# Mutating a minibinder against an Asteraceae glutathione transferase

The target was a glutathione transferase from Asteraceae.

Target sequence: MPNDAYEKAQARFWVKFIAEKCHRAIFKVISSHGEEQAVAEAHEQLQFLENELNVRGNKFFGGDNIGLVDICAGYTVFWAGAAEEAIGTEVVVTKDKFPKIREWCDNCINCQVVKDGLPPRESLVAYYKGWFGKP

Starting binder sequence: GISIEELFEFIFDNFDAIFEYIEYLKYLRKTKGKSIEELIEEFLDFLRDLRSKKFKDPEDPDEFFEKYFARFLLVILIHVINN

The two are predicted to dock like this:
């Protein structure tokens, strides 16, 4: 049955979408300190992901169990969160606009398999403070 | 030195190759019975080779890549091999 091949292709597409479209757009917002145009572009990309999560309706992207898309998303959101903390602003994934992404990302980064691959948060925050902010 | 955003771009640009190699390692586990440790070593060698083709600057950002990105990519490898 081709369902396994289809699901693998879906997972690779959404991993690439999150990595290339969402991550890049989020970091453009962060590096511009929340410029209105950059926020609008990031929100456009995040809306595609929000819509997909709503359609799927699962705890994790593919069902009740954590999968590849969730692992990659958890990593991306963790890094973006550390960068936002470093600059002192919350500009991108607000629960008012993206409640499904927010809930989903919290589920992902609280899984042990994701935590095992994450760096210490405070180290990453300190890195971004040195890059964006005052030394 | 190479910024963290340049490392993200490197991973994104090579995303298909990394995933294809992970699937290849999963195939090797199923067909040749290689241990997880052997597959991890092969994967890390692959990542070093891939990185050396892009970042030929003598001041390679190895420490940051190995500590933060390699760990993430290993989580993906282990997940794919086990599923």
């Amino acid at each position: 049955m081709p369902n396994d091949a289809y699901e693998k292709a879906q997972a690779r597409f959404w991993v690439k979408f999150i990595a290339e479209k969402c991550h890049r757009a989020i970091f453009k917002v962060i590096s511009s300190h929340g410029e209105e145009q950059a926020v609008a572009e990031a929100h456009e990309q995040l809306q595609f992901l929000e819509n997909e999560l709503n359609v799927r309706g699962n705890k994790f992207f593919g069902g009740d169990n954590i999968g590849l898309v969730d692992i990659c998303a958890g990593y991306t959101v963790f890094w973006a969160g550390a960068a936002e903390e470093a600059i002192g602003t919350e500009v991108v994934v607000t629960k008012d606009k993206f409640p499904k992404i927010r809930e989903w990302c919290d589920n992902c980064i609280n899984c042990q398999v994701v935590k095992d691959g994450l760096p210490p948060r405070e180290s990453l925050v300190a890195y971004y403070k040195g890059w964006f902010g005052k030394p | 030195g190479i910024s963290i955003e340049e490392l993200f771009e490197f991973i994104f640009d090579n995303f298909d190759a990394i995933f294809e190699y992970i699937e290849y390692l999963k195939y090797l586990r199923k067909t040749k019975g290689k241990s997880i440790e052997e597959l991890i070593e092969e994967f890390l060698d692959f990542l070093r080779d891939l990185r050396s083709k892009k970042f030929k600057d003598p001041e390679d950002p190895d420490e940051f890549f190995e500590k933060y990105f390699a760990r993430f990519l290993l989580v993906i490898l282990i997940h794919v091999i086990n599923n």

Nothing was measured at the bench: all structures and outcomes were computed predictions.

## Ser3Phe/Glu9Trp

The complex bearing Ser3Phe/Glu9Trp was predicted to be far tighter than the starting one. In binder helix 1, Glu9 had formed a salt bridge with target Arg24, whereas Trp9 lay against Ala19, His23 and Arg24. Loop position 3 only grazed target Tyr127 with either residue. The broad indole ring plausibly buried more surface, though neither mutation was tested alone. Both were carried forward.

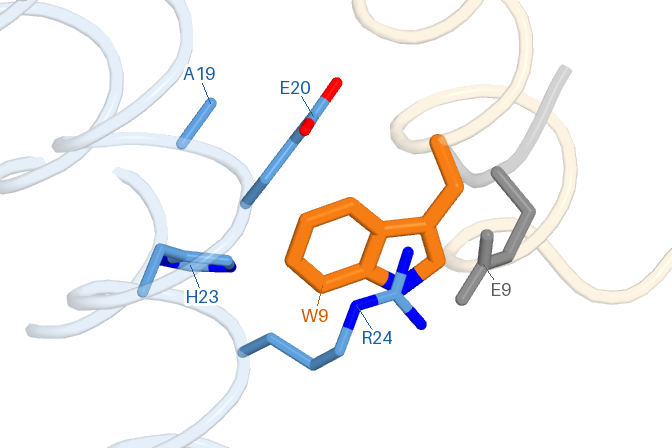
Binder Glu9Trp, with the old side chain gray, the new one orange, and target Ala19, Glu20, His23 and Arg24 blue. Throughout, dashed lines are the polar contacts of just the one model drawn; the text follows the consensus of the predictions, so the two can differ.

## Phe3Thr/Phe12Val

Against the best design so far, Phe3Thr/Phe12Val was predicted to bind far more weakly. Binder Phe12, in helix 1, had reached target Val15, Ala19, Tyr75 and Thr76, while Phe3 hardly met the target. The mutant could not be placed reliably, but valine was probably too short to fill the ring's space.

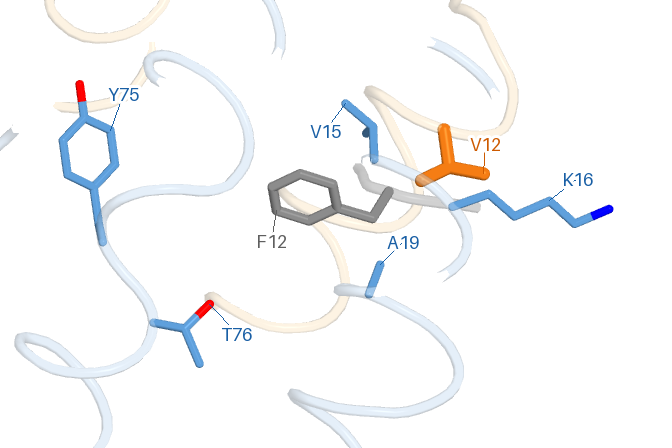
Binder Phe12Val, with target Val15, Ala19, Tyr75 and Thr76.

## Ile4Met/Val75Trp

Ile4Met/Val75Trp greatly weakened the predicted interaction. Binder Ile4, in helix 1, had rested on target Trp79 and Tyr127, and binder Val75, in helix 3, on target Val113, Asp116 and Gly117. No dependable complex emerged. Tryptophan may have been too bulky for the valine's site, although methionine could also have contributed.

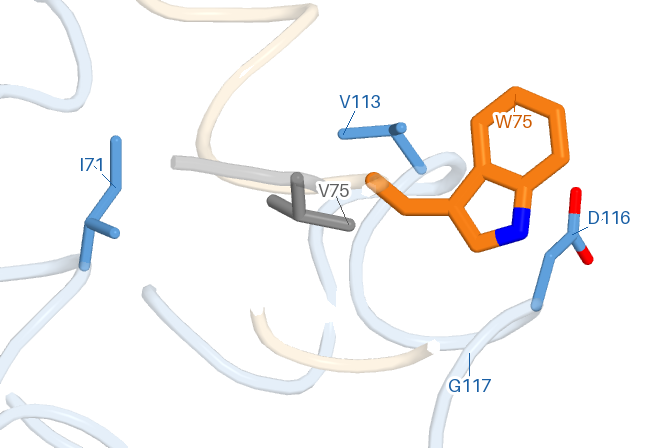
Binder Val75Trp, with target Ile71, Val113, Asp116 and Gly117.

## Trp9Glu/Arg71Lys

With Trp9Glu/Arg71Lys, the modelled complex was looser than with the best design so far. Binder Glu9 regained its salt bridge to target Arg24 but gave up the tryptophan's packing. In binder helix 3, Lys71 still touched target Gly117 but lacked the arginine's hydrogen bond to the Leu118 backbone. Binder Phe12 also lost target Val15 and Tyr75. Any of these losses could have mattered.

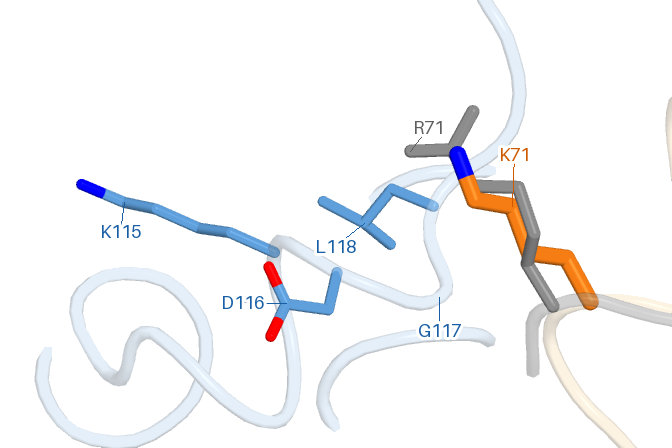
Binder Arg71Lys, with target Lys115, Asp116, Gly117 and Leu118.

## Ile4Leu/Trp9Glu

The Ile4Leu/Trp9Glu mutant was expected to bind far more weakly than the best design so far. Binder Leu4 kept target Trp79 and Tyr127 and added Tyr128, while Glu9 again traded packing for the salt bridge to target Arg24. Binder Glu5, Phe8 and Phe12 lost packing against target Tyr128, Tyr75 and Val15, respectively. Losing Trp9 was a plausible cost, though it was not isolated.

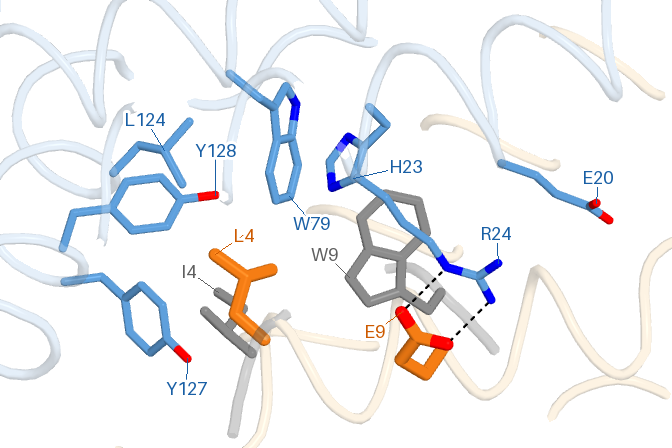
Binder Ile4Leu/Trp9Glu, with target His23, Arg24, Trp79, Tyr127 and Tyr128.

## Ile4Leu/Lys67Trp

The computed effect of Ile4Leu/Lys67Trp was a much weaker interaction. Binder Leu4 held target Trp79, Tyr127 and Tyr128 and made a backbone hydrogen bond to Tyr127. In helix 3, binder Lys67 had leaned on target Pro120, but Trp67 found no lasting partner, and binder Tyr68 lost its backbone hydrogen bond to target Tyr75. The large ring may have unsettled this stretch.

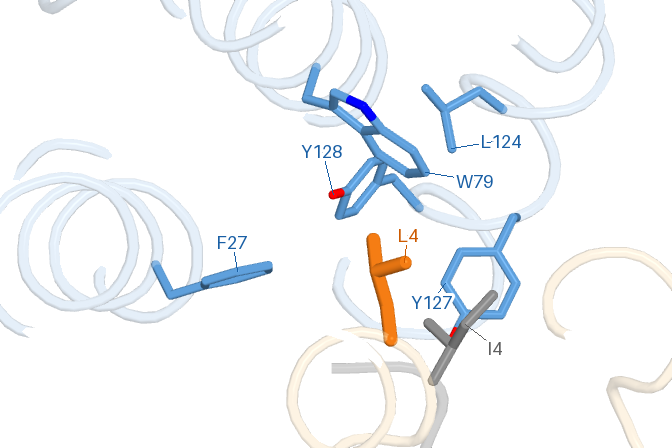
Binder Ile4Leu, with target Trp79, Leu124, Tyr127 and Tyr128.

## Glu5Lys/Phe19Val

The complex bearing Glu5Lys/Phe19Val was predicted to be far looser than that of the best design so far. In helix 1, binder Glu5 had touched target Phe27 and hydrogen-bonded to Tyr128, and binder Phe19 had covered target Arg12 and Leu68. With no trustworthy structure, the charge reversal and the lost ring both remained possible causes.

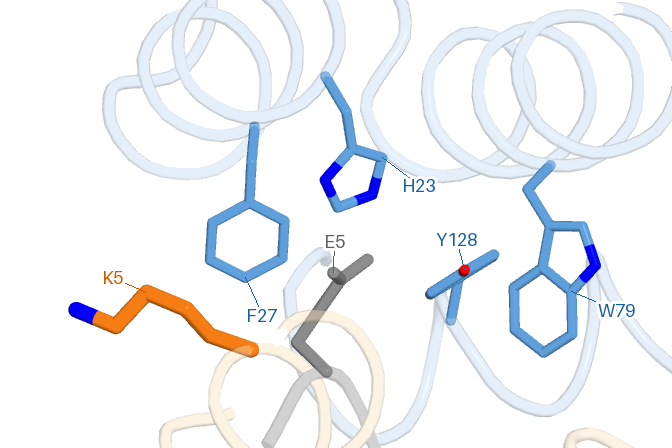
Binder Glu5Lys, with target His23, Phe27, Trp79 and Tyr128.

## Phe15Leu/Glu20Asp

Compared with the best design so far, Phe15Leu/Glu20Asp was predicted to bind more tightly. In helix 1, binder Phe15 had contacted target Val15, Leu68 and Cys72, whereas Leu15 only brushed Val15. Binder Asp20 preserved the salt bridge to target Arg12. Elsewhere, binder Tyr68 gained target Ser123, and binder Phe8 lost target Tyr75. These contacts did not readily explain the gain. Both mutations were kept.

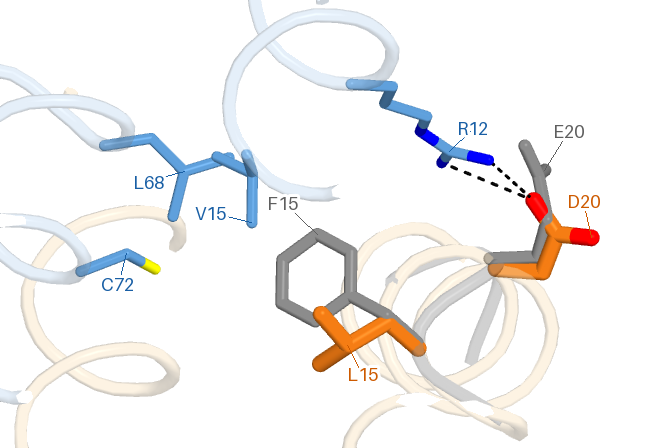
Binder Phe15Leu/Glu20Asp, with target Arg12, Val15, Leu68 and Cys72.

## Gly1His/His79Asp

Gly1His/His79Asp sharply weakened the modelled interaction. The backbone of binder Gly1 had hydrogen-bonded to target Tyr127, and binder His79, in helix 3, had sat against target Ile71. The mutant's placement was uncertain. A carboxylate beside that hydrophobic side chain may have been costly, as may the loss of a flexible terminal glycine.

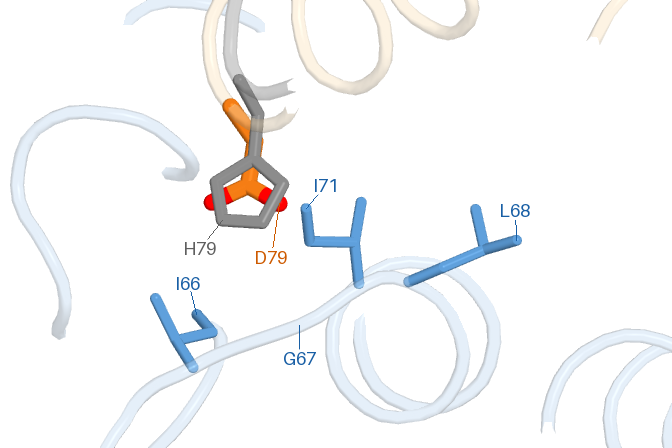
Binder His79Asp, with target Ile66, Gly67, Leu68 and Ile71.

## Glu23Met/Phe69Tyr

With Glu23Met/Phe69Tyr, the computed complex was far looser than with the best design so far. In helix 1, binder Glu23 had paired with target Lys8, but neutral Met23 made no steady contact. In helix 3, binder Tyr69 met target Trp79 as phenylalanine had, yet binder Tyr68 and Phe72 lost hydrogen bonds to the target backbone at Ser123 and Gly117. The missing charge or the added hydroxyl could have been responsible.

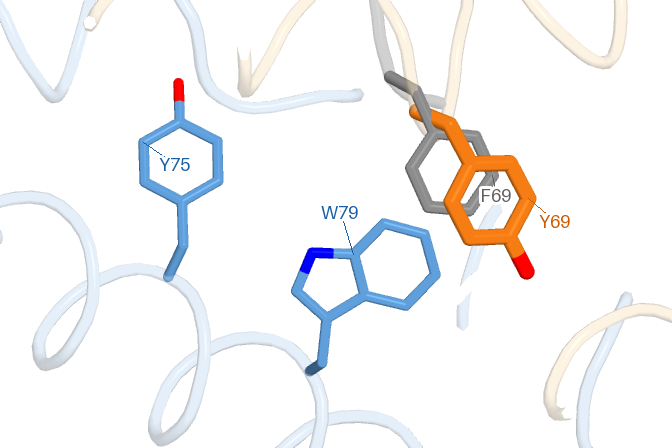
Binder Phe69Tyr, with target Tyr75 and Trp79.

## Phe69Leu/Val75Pro

Relative to the best design so far, Phe69Leu/Val75Pro was expected to bind much more weakly. Binder Phe69 had touched target Trp79, and binder Val75 had fitted against target Val113, Asp116 and Gly117. No convincing bound arrangement was found. Proline lacks the amide hydrogen that a helix uses, so it may have distorted helix 3.

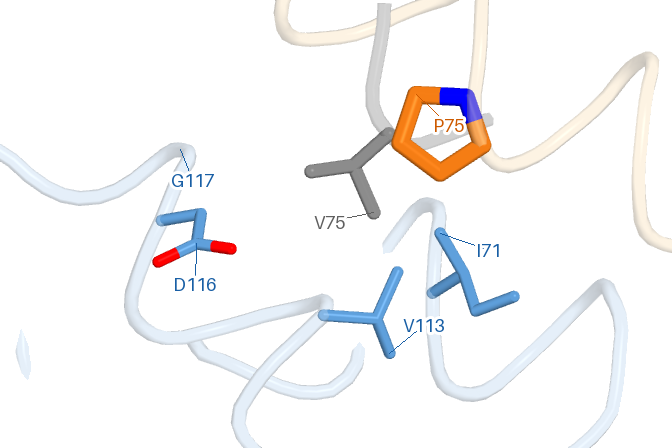
Binder Val75Pro, with target Ile71, Val113, Asp116 and Gly117.

## Phe69Leu/Ile76Leu

Phe69Leu/Ile76Leu weakened the predicted interaction by a wide margin. Binder Leu69 kept target Trp79 and added Tyr75. Further along helix 3, binder Leu76 kept target Leu68 and added Ile71 and Cys72. Those additions did not explain the drop, but binder Lys67 lost target Pro120 and binder Tyr68 lost its hydrogen bond to target Ser123, suggesting that the helix sat differently.

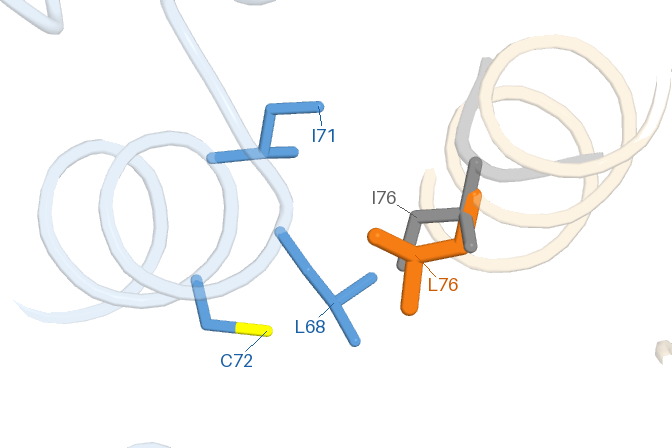
Binder Ile76Leu, with target Leu68, Ile71 and Cys72.

## Phe3Thr/Ile4Leu

The complex bearing Phe3Thr/Ile4Leu was predicted to be tighter than that of the best design so far. Binder Phe3 had only skimmed target Tyr127, whereas Thr3 settled against target Trp131. Binder Leu4 reproduced the isoleucine's contacts with target Trp79 and Tyr127. The new loop contact may have helped. Each mutation had earlier appeared in mutants that fared poorly, which pointed to their partners there, although the background had since changed. Both were carried forward.

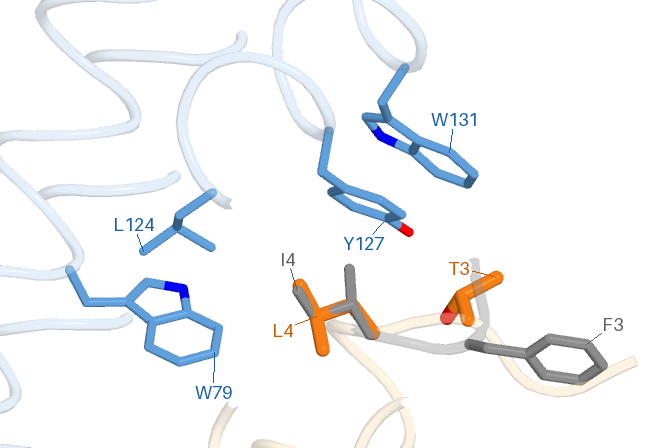
Binder Phe3Thr/Ile4Leu, with target Trp79, Leu124, Tyr127 and Trp131.

## Glu23Ser/Phe69Leu

Against the best design so far, Glu23Ser/Phe69Leu was computed to bind far more weakly. Neither new side chain held a stable contact, so the salt bridge to target Lys8 and the ring contact with target Trp79 both disappeared. Binder Trp9 also lost target Ala19, and binder Phe12 lost target Tyr75 and Thr76, suggesting a wider loosening.

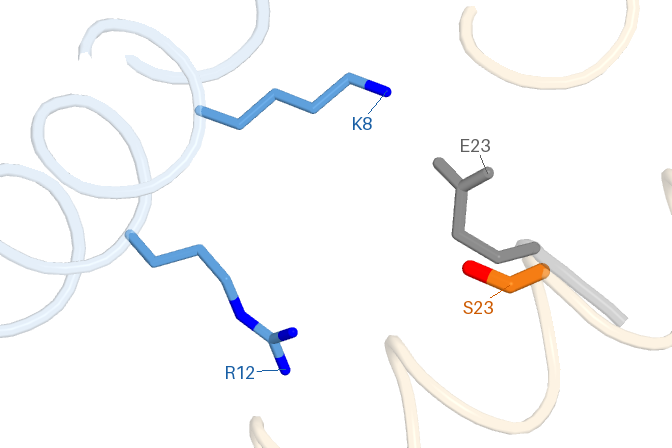
Binder Glu23Ser, with target Lys8 and Arg12.

## Glu23Arg/Lys67Gln

The predicted effect of Glu23Arg/Lys67Gln was a weaker interaction. Binder Arg23 gave up the salt bridge to target Lys8 and brought a positive charge near Arg12. Binder Gln67 stayed on target Pro120 and added a hydrogen bond to Ser123. The charge reversal probably outweighed any benefit from that bond.

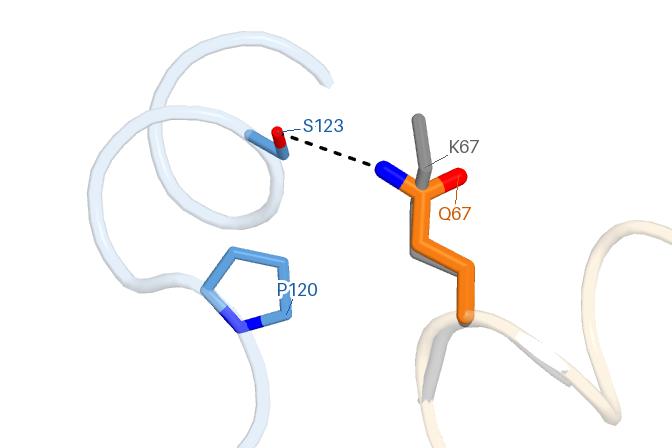
Binder Lys67Gln, with target Pro120 and Ser123.

## Phe19Lys/Glu23Ile

With Phe19Lys/Glu23Ile, the complex was expected to be far looser than with the best design so far. Binder Phe19 had covered target Arg12, Val15 and Leu68, and binder Glu23 had paired with target Lys8. No reliable structure resulted. Lysine presumably suited this partly hydrophobic, partly basic patch poorly, and isoleucine could not form a salt bridge.

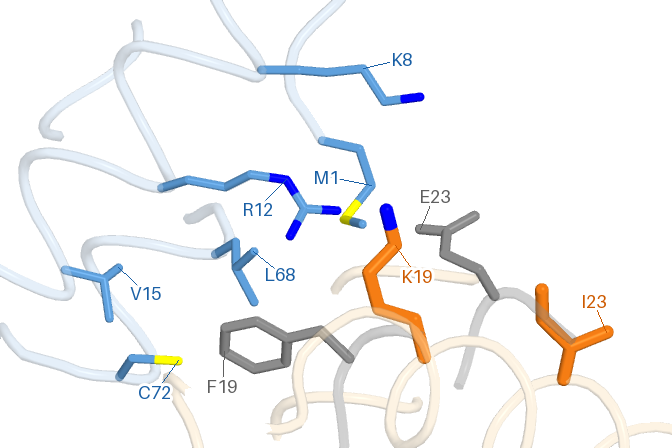
Binder Phe19Lys/Glu23Ile, with target Lys8, Arg12, Val15 and Leu68.

## Asp16His/Lys67Leu

The Asp16His/Lys67Leu mutant was predicted to bind much more weakly than the best design so far. Binder Asp16, in helix 1, had formed a salt bridge with target Lys16, and binder Lys67 had lain along target Pro120. The new contacts could not be established. Removing an acid that faced a basic surface was a plausible cause, inseparable here from the leucine's effect.

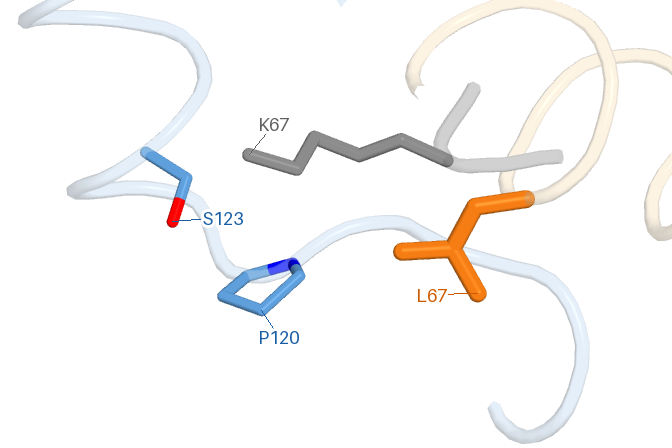
Binder Lys67Leu, with target Pro120 and Ser123.

## Leu4Phe/Phe8Gln

Leu4Phe/Phe8Gln greatly weakened the computed interaction. Binder Leu4 and Phe8 had shared target Trp79 and also touched target Tyr127 and His23, respectively. The mutant had no well-defined binding position. A larger residue at 4 may have crowded this aromatic patch, while polar glutamine at 8 probably covered it poorly.

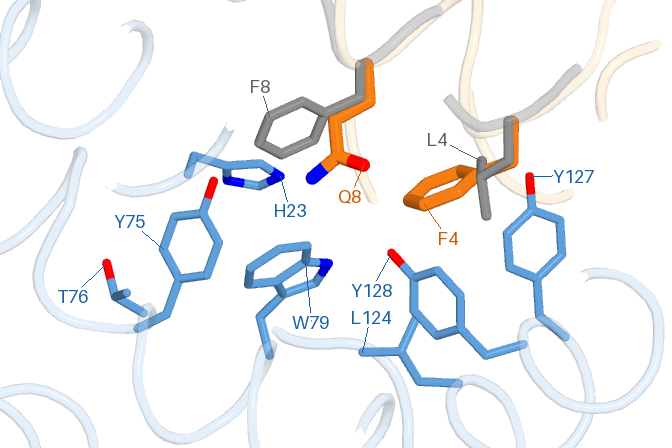
Binder Leu4Phe/Phe8Gln, with target His23, Tyr75, Trp79 and Tyr127.

## The final design and what the target favored

The best design overall was the Phe3Thr/Ile4Leu mutant, which differed from the start by Ser3Thr/Ile4Leu/Glu9Trp/Phe15Leu/Glu20Asp. It was predicted to bind far more tightly than the start, with a confidently modelled interface.

Final binder sequence: GITLEELFWFIFDNLDAIFDYIEYLKYLRKTKGKSIEELIEEFLDFLRDLRSKKFKDPEDPDEFFEKYFARFLLVILIHVINN

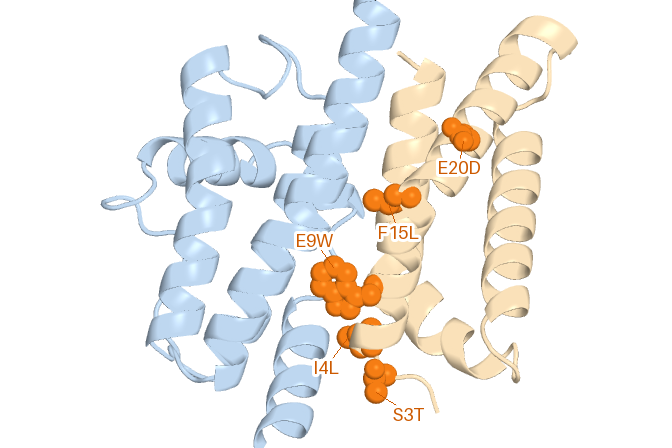
The final complex, with the target pale blue, the binder pale orange and side chains that differ from the start as orange spheres.

The predictions favored a hydrophobic, largely aromatic face on binder helix 1: Leu4 and Phe8 on target Trp79, Trp9 across target Ala19, His23 and Arg24, Phe12 by target Tyr75 and Thr76, and Phe19 by target Val15 and Leu68. Position 15 did not need a ring, and threonine suited loop position 3 beside target Trp131. They also favored acids at binder positions 16, 20 and 23, facing target Lys16, Arg12 and Lys8.

On helix 3, the predictions favored the original residues: aromatic Tyr68, Phe69 and Phe72 around target Tyr75 and Trp79, Lys67 along target Pro120, Arg71 hydrogen-bonding to the target backbone, and branched, hydrophobic Val75 and Ile76 against target Val113 and Leu68.

Because mutations came in pairs, individual preferences remained inferences. The predictions argued against removing the acids at binder positions 5, 16 and 23, replacing the rings at 8, 9, 12, 19 and 69, putting tryptophan at 67 or 75, and introducing proline at 75 or an acid at 79.